# Minibinder variants against an acylneuraminate cytidylyltransferase family protein

The target was an acylneuraminate cytidylyltransferase family protein, or possibly one domain of it.

Target sequence: MIIKALIPVRSGSERVKNKNIKPFAGSSLLEIKIKQLKRINEIDSIVVNSNCDEMLAMAKNLGVETIKRDEYFALSLTPNEEIYANYAKNIDCDVVLFADVTNPLLGDESIKKALQTYKDLDSKYDSLVSVNAVRLFMWQNGIPLNYDESKKPRSQDLPEIFALNYAVHIFPHEILKSGRIVGQKPFLFELSKFEALDIDEPLDFEIAEFLYKKYCLARGGVSNKLLFIIFFKTNTTLQTRGAA

Starting binder sequence: MSPAELREERRKADKYLGDMMGKFADYARENGPRMSDEERAEHAQIYADFLELRDRLEARLARQ

A model of the two together, with the target as the first chain:
Amino acid sequence: MIIKALIPVRSGSERVKNKNIKPFAGSSLLEIKIKQLKRINEIDSIVVNSNCDEMLAMAKNLGVETIKRDEYFALSLTPNEEIYANYAKNIDCDVVLFADVTNPLLGDESIKKALQTYKDLDSKYDSLVSVNAVRLFMWQNGIPLNYDESKKPRSQDLPEIFALNYAVHIFPHEILKSGRIVGQKPFLFELSKFEALDIDEPLDFEIAEFLYKKYCLARGGVSNKLLFIIFFKTNTTLQTRGAA
Amino acid sequence: MSPAELREERRKADKYLGDMMGKFADYARENGPRMSDEERAEHAQIYADFLELRDRLEARLARQ
Repeated sequence: MIIKALIPVRSGSERVKNKNIKPFAGSSLLEIKIKQLKRINEIDSIVVNSNCDEMLAMAKNLGVETIKRDEYFALSLTPNEEIYANYAKNIDCDVVLFADVTNPLLGDESIKKALQTYKDLDSKYDSLVSVNAVRLFMWQNGIPLNYDESKKPRSQDLPEIFALNYAVHIFPHEILKSGRIVGQKPFLFELSKFEALDIDEPLDFEIAEFLYKKYCLARGGVSNKLLFIIFFKTNTTLQTRGAA
Repeated sequence: MSPAELREERRKADKYLGDMMGKFADYARENGPRMSDEERAEHAQIYADFLELRDRLEARLARQ
């Protein structure tokens, strides 16, 4: 089984100017993600897909494959289905690991665990997508969405609702070819909000950089130990202690 | 960025920090008796780091 990591990056229309290559903790978001994926032995190859020659040059200098994306597929109005199908045309593999650069707090062990979980998937699942839990009393058009007001539960007893966070998706190449990055029956791989932090706005960038410098630059076992404890308790043995 | 967008950015950041600090507080409440002195010191330092981050964001927003 040949696993290829796909790192899509584009220039233009960003709330954080030049986000992917802007200085971040002495590096860049793009460089950090490439180096992270190169450390993961289960990944057979890495490709950066971009409309931006500077981003492609950085990727080449880091020793990974590059694909120049036609400007049409970098436009915000272009349907995602067409963009994803275009990615598929330019890669050859059995399995795609789709990874955004905007989740720099995602840990190596979580990616390895996601890959192992994908390899061990029950046949009823066709893909793996990362998510985080939502436990809120939700309303739409004046009507409760996820609970019965006459039998209102505690928030911790609400039905499981998950939000996609796009930090890591793993799926057969055929799904990408069909213009998707989520299958018909995805396994929901839960991440903590710490790892799931996505950089979209300037304060996100500042938050992520501060946390990355403190915990992800590897200052010794102490910070890694605590991140492991928090990540493990959040992802595998969730317990609510009377939260409301 | 418009004033409305800045307020929404601030609300998102505050919620993220509050949620994370809450998880650290819950962890200490639930596991405190079983934590070593080293683990307690690590926890206290991480909680202090989140307080420092919050203070930096407050100071940045106050200058806008």

All structures here, and all gains, losses and ties in binding, were computed rather than measured.

## M20E and R56G

When M20E and R56G were made in the starting binder, the first baseline, predicted binding went down sharply. Binder Met20, on helix 1, had rested against target Lys193 and Phe194, whereas Glu20 met target Phe231 instead. On helix 2, Gly56 gave up the contact that Arg56 had made with target Phe210. A charge among aromatic rings and a helix-loosening glycine were both plausible costs, but their shares could not be separated.

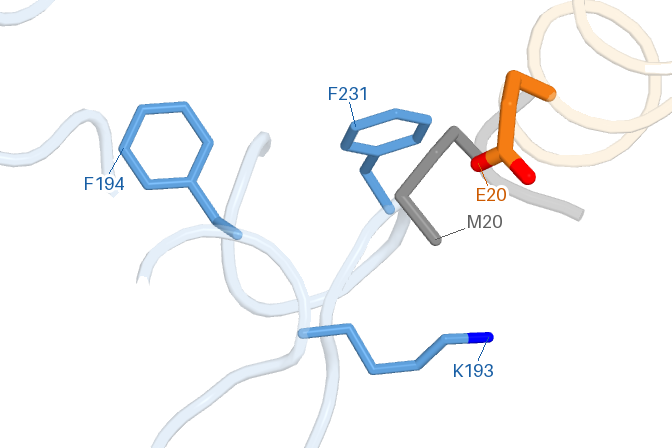
M20E, with the old side chain in gray, the new one in orange, and target Lys193, Phe194 and Phe231 in blue. In every panel, a dashed line is a polar contact in that particular model; the description keeps to bonds found in a majority of the models.

## E9F

E9F against the baseline gave the baseline the advantage in predicted binding. Binder Glu9, on helix 1, had touched target Leu203 and the like-charged Glu201, and hydrogen-bonded to the Leu203 backbone. Phe9 touched both residues without the hydrogen bond, while binder Lys12 switched its salt bridge from target Glu201 to Asp204. The ring may have fitted too poorly for the removal of the charge to pay off.

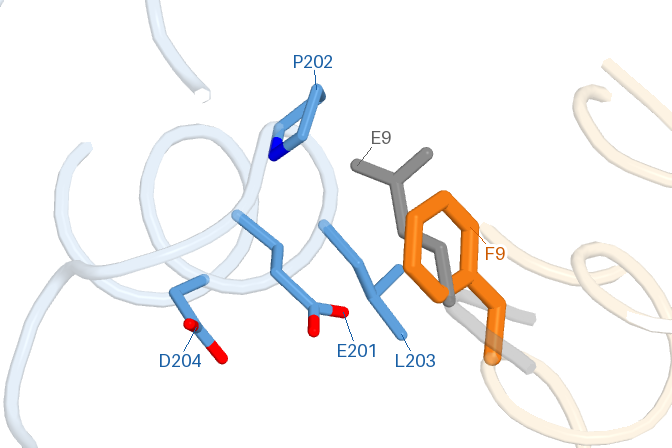
E9F beside target Glu201, Pro202, Leu203 and Asp204.

## R60W

Adding R60W was predicted to make binding tighter. Binder Arg60, near the end of helix 2, had lain against target Leu203 and formed a salt bridge with target Glu206. Trp60 kept both neighbors, replaced the bridge with a hydrogen bond and also reached target Pro202. An indole can cover nonpolar surface while donating a hydrogen bond, which probably suited this mixed patch. This design became the baseline.

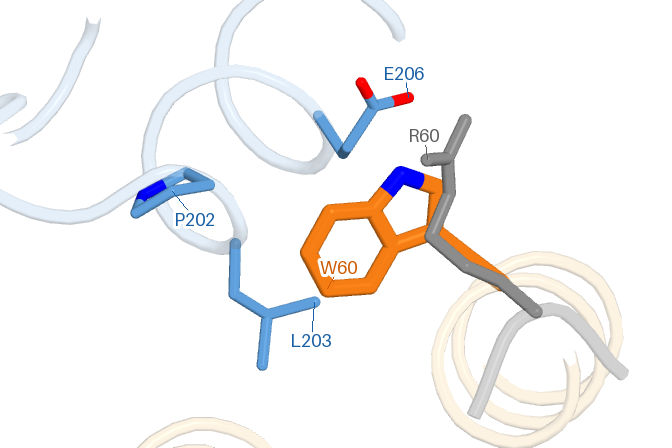
R60W beside target Pro202, Leu203 and Glu206.

## F50Y

With F50Y in the binder, computed binding went down. Binder Phe50, midway along helix 2, had contacted target Leu211, but Tyr50 found no lasting partner and the binder shifted on the target. The added hydroxyl was probably hard to accommodate in such a nonpolar spot.

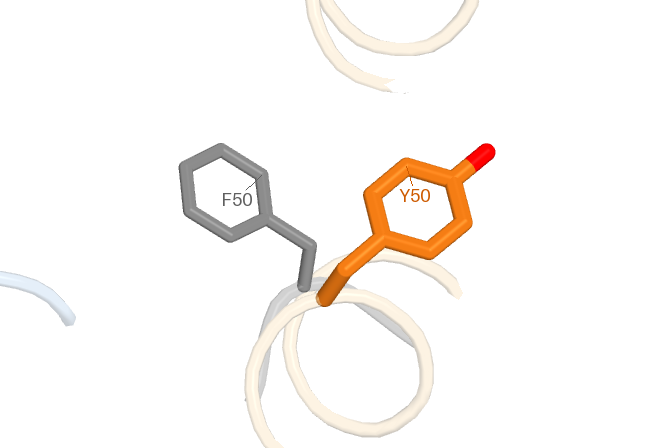
F50Y, with the old binder laid onto the new pose.

## D19A and Y27R

Between the D19A and Y27R design and the baseline, predicted binding heavily favored the baseline. On helix 1, Ala19 lost the salt bridge from Asp19 to target Lys193. Binder Tyr27 had covered target Leu226, Ile229 and Ile230, of which Arg27 retained only Ile230, and the binder moved. Either the missing charge pair or the poorer cover of this hydrophobic patch could have been responsible.

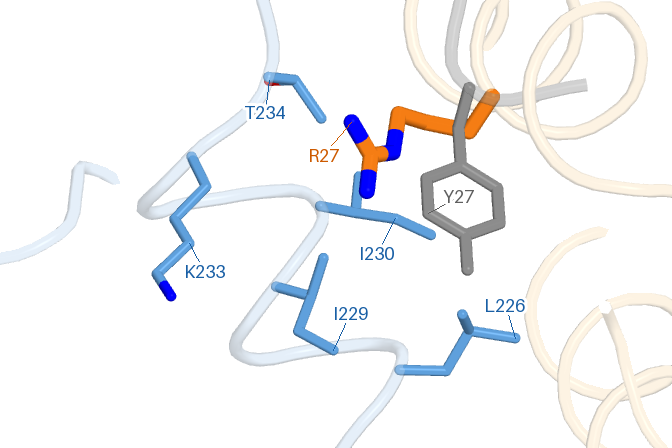
Y27R near target Leu226, Ile229, Ile230, Lys233 and Thr234.

## E42Q

Adding E42Q was expected to weaken binding. Binder Glu42, on helix 2, had touched target Leu226 and accepted a hydrogen bond from its backbone. Gln42 stayed against that leucine but lost the bond. Since the two side chains are nearly the same size, the result suggested that the carboxylate was the better partner for the backbone here.

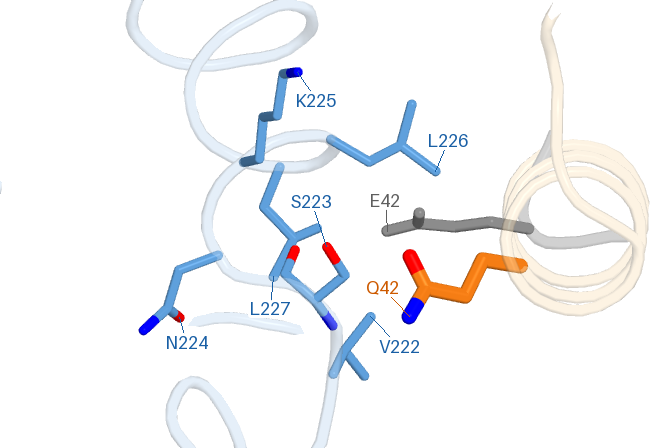
E42Q beside the target stretch from Val222 to Leu227.

## E42N and E52N

When E42N and E52N were made together, modelled binding fell steeply. The shorter Asn42 left target Leu226 and its backbone for Val222 and Ser223. Farther along helix 2, Asn52 still touched target Phe210 but lacked the salt bridge that Glu52 had made with target Lys214. Each swap removed an acid with a specific partner, so both may have contributed.

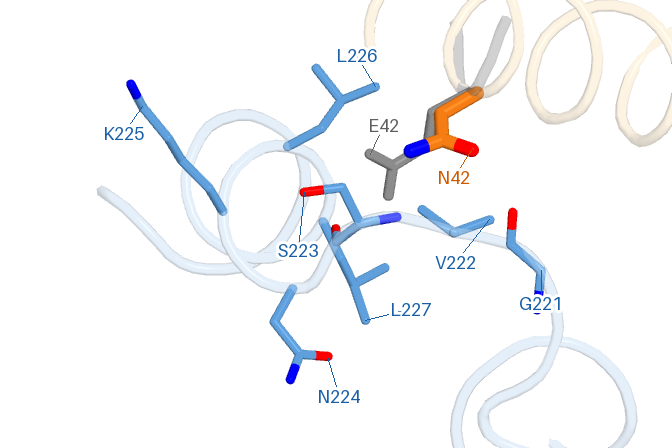
E42N beside the target stretch from Gly221 to Leu227.

## I46L

I46L against the baseline was a tie in predicted binding. Binder Ile46, on helix 2, had contacted target Asn224 and Leu226, while Leu46 reached target Tyr215, Val222, Leu226, Leu227 and Phe231. The binder also repositioned, and its Tyr16 lost target Leu197. Losses elsewhere may therefore have offset the wider local packing. The swap was not carried forward.

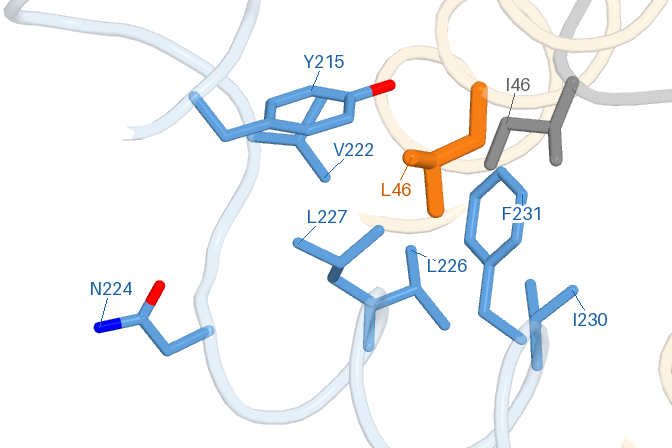
I46L among target Tyr215, Val222, Asn224, Leu226, Leu227, Ile230 and Phe231.

## D49N

Adding D49N made predicted binding weaker. Binder Asp49, on helix 2, had sat against target Lys214 and Tyr215, with a salt bridge to the first and a hydrogen bond to the second. Asn49 kept the hydrogen bond but lost the bridge and the packing against the tyrosine. With the shape nearly unchanged, the missing charge was the likeliest cause.

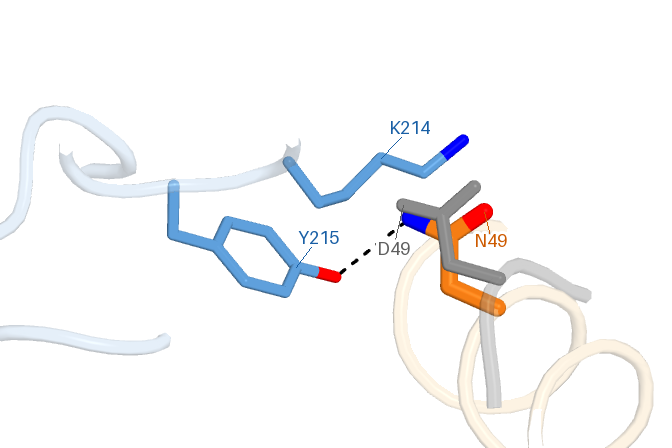
D49N beside target Lys214 and Tyr215.

## Y16A and L53F

With Y16A and L53F in the binder, predicted binding dropped far below the baseline. Binder Tyr16, on helix 1, had spanned target Lys193, Leu197, Ile207 and Leu211. Binder Leu53, on helix 2, had nestled against target Ile207, Phe210 and Leu211. The variant could not be placed reliably, so its contacts were unknown. Hollowing out one side of this shared patch, crowding the other, or both may have spoiled the fit.

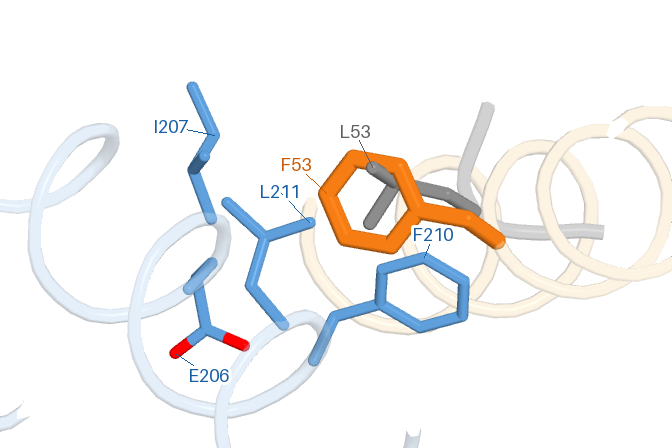
L53F with target Glu206, Ile207, Phe210 and Leu211.

## Y16F and H43Q

Set against Y16F with H43Q, the baseline held the advantage in computed binding. Phe16 kept only target Ile207 from the tyrosine's contacts, and Gln43, on helix 2, merely grazed target Leu226, where His43 had packed. The binder shifted and its Asp19 lost the bridge to target Lys193. The tyrosine hydroxyl may have helped seat helix 1, though neither swap was tried alone.

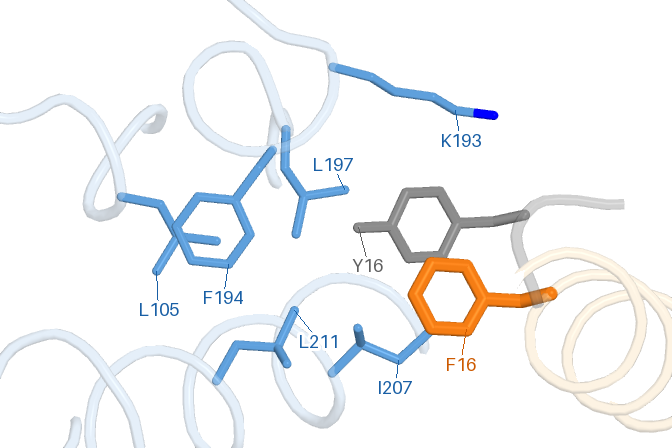
Y16F among target Leu105, Lys193, Phe194, Leu197, Ile207 and Leu211.

## F24V

Adding F24V made essentially no difference to predicted binding. Binder Phe24, on helix 1, had touched target Leu227, Ile230 and Phe231. Val24 touched only Phe231, which binder Phe50 now reached as well. The large ring appeared dispensable, perhaps because nearby packing compensated. The baseline stayed as it was.

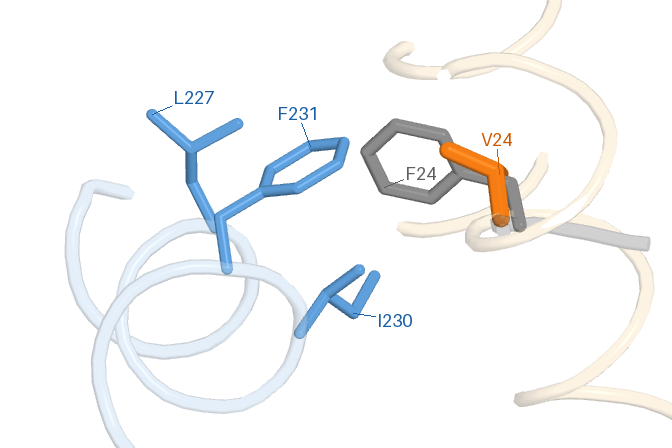
F24V beside target Leu227, Ile230 and Phe231.

## Y16R and I46V

When Y16R and I46V were introduced, modelled binding went down. In a shifted pose, Arg16 left the tyrosine's largely hydrophobic site to touch target Leu203 and form a salt bridge with target Asp204. Val46 met target Val222 in place of Asn224 and Leu226. The new charge pair apparently did not repay the packing lost across the two positions.

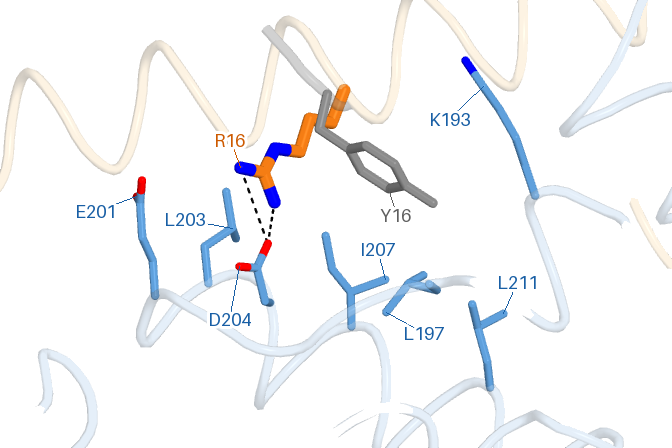
Y16R among target Lys193, Leu197, Glu201, Leu203, Asp204, Ile207 and Leu211.

## E42M and L53Q

E42M with L53Q against the baseline left the baseline far ahead in predicted binding. No dependable arrangement of the complex emerged, so any explanation rested on the old contacts. Methionine lacked the carboxylate with which binder Glu42 had held the target Leu226 backbone. Glutamine put a polar amide where binder Leu53 had met target Ile207, Phe210 and Leu211. Either could have been costly.

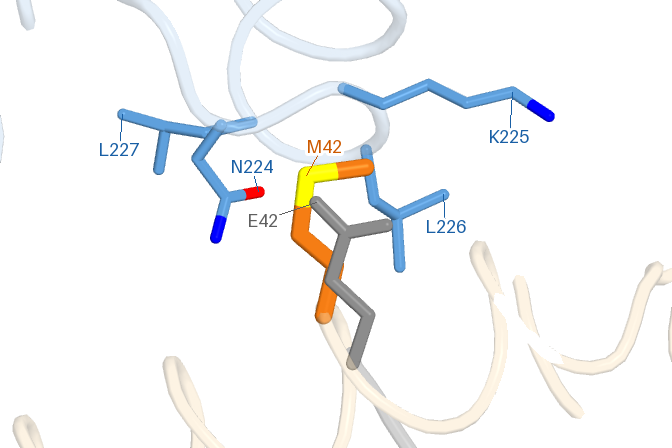
E42M, with the variant laid onto the earlier design's pose, beside target Asn224, Lys225, Leu226 and Leu227.

## E8R and F24I

Adding E8R and F24I, both on helix 1, was predicted to tighten binding. Neither Glu8 nor Arg8 held a persistent contact with the target, and Ile24 kept only target Phe231. Elsewhere, binder Lys12 gained a salt bridge with target Asp204, and binder Phe50 gained target Tyr215 and Phe231.

The charge reversal may have suited the acidic region around target Glu201, or the smaller residue at 24 may have let binder Phe50 settle. The direct contacts did not explain the gain, and valine at 24 had only tied, so neither swap could be credited alone. Both entered the baseline alongside R60W.

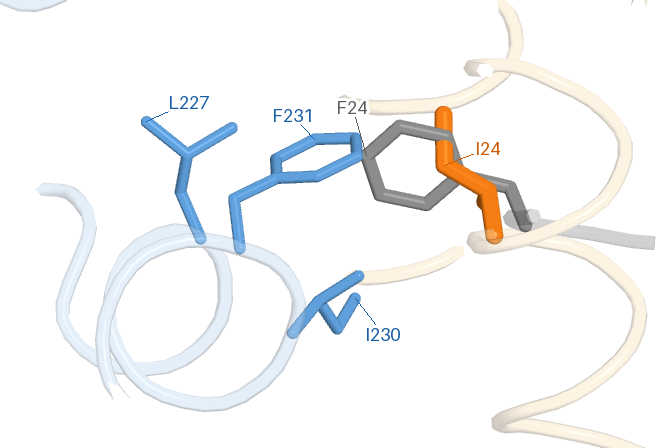
F24I beside target Leu227, Ile230 and Phe231.

## E39K

With E39K in the binder, computed binding went down by a wide margin. Binder Glu39, early in helix 2, had only brushed target Leu226, and Lys39 had no consistent partner. Yet the pose changed, and binder Tyr16 lost target Leu197 and Leu211. The local contacts did not account for so large an effect, although repulsion from target lysines such as Lys225 was one possibility.

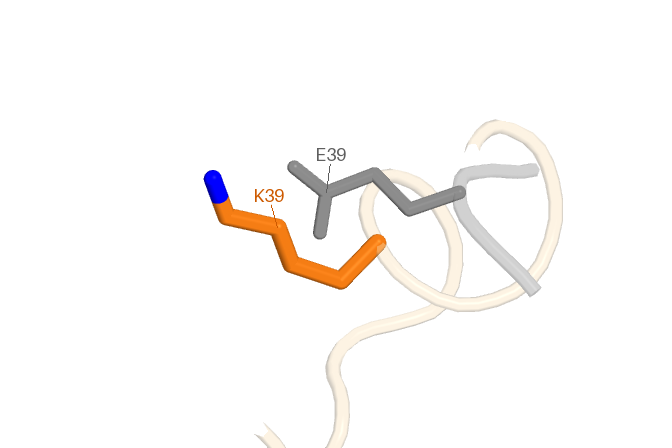
E39K in close-up on the binder.

## E9L

E9L against the baseline gave the variant the advantage in predicted binding. Leu9 kept the contact with target Leu203 and removed the acid that had sat close to target Glu201. Binder Lys12 also gained a salt bridge to that glutamate. Phenylalanine had removed the same charge on an earlier baseline and fared worse, which suggested that leucine's smaller, aliphatic shape also mattered. The swap was kept.

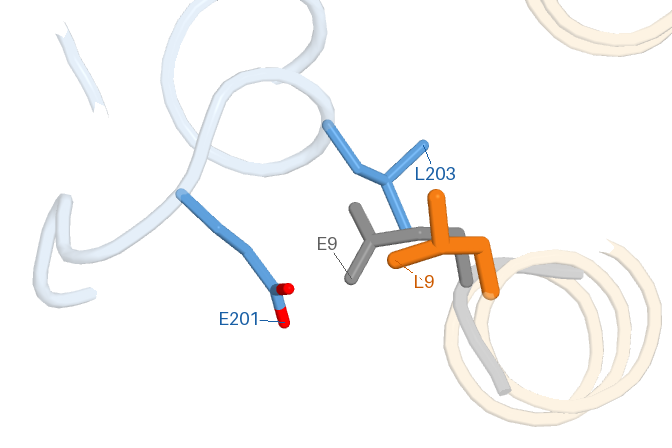
E9L beside target Glu201 and Leu203.

## E8R, E9L, F24I and R60W combined

The best design overall carried these four swaps and was predicted to bind far better than the starting binder. In its confidently modelled interface, binder Arg8 now formed a salt bridge with target Glu201, though it also lay near the like-charged target Arg15.

Final binder sequence: MSPAELRRLRRKADKYLGDMMGKIADYARENGPRMSDEERAEHAQIYADFLELRDRLEAWLARQ

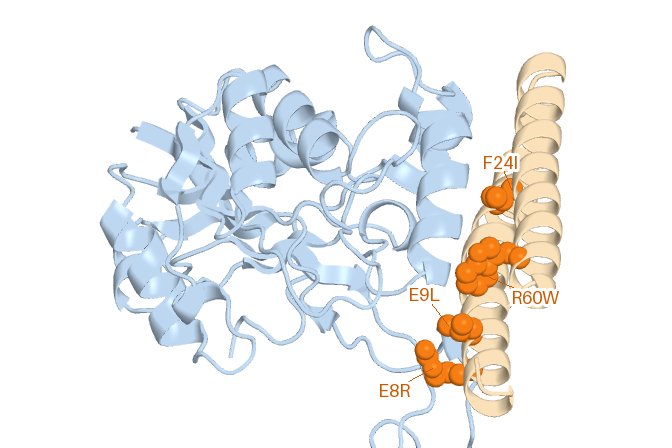
The whole final complex, with the target in pale blue, the binder in pale orange and the side chains that differ from the start as orange spheres.

## What the predictions favored for this target

The predictions favored a hydrophobic center, with binder Tyr16, Phe50 and Leu53 together covering target Leu197, Ile207, Phe210 and Leu211. On one side, the target's Pro202 and Leu203 patch suited leucine at binder position 9 and tryptophan at 60, which also hydrogen-bonded to target Glu206. On the other, binder Met20, Ile24, Tyr27 and Ile46 met the nonpolar residues from target Leu226 to Phe231. Binder positions 24 and 46 tolerated some variation among hydrophobic side chains.

Around this surface, the favored design matched charges and hydrogen bonds. Single swaps supported binder Glu42 against the target Leu226 backbone and binder Asp49 against target Lys214. Binder Asp19 and Glu52 paired with target Lys193 and Lys214, respectively, while binder Arg8 and Lys12 faced the target's acidic Glu201 and Asp204 region.

The predictions argued against amides at binder positions 42 and 49, tyrosine at 50, phenylalanine at 9 and lysine at 39. They also disfavored the replacements tried for binder Tyr16, Met20, Tyr27 and Leu53, although that evidence came only from paired swaps.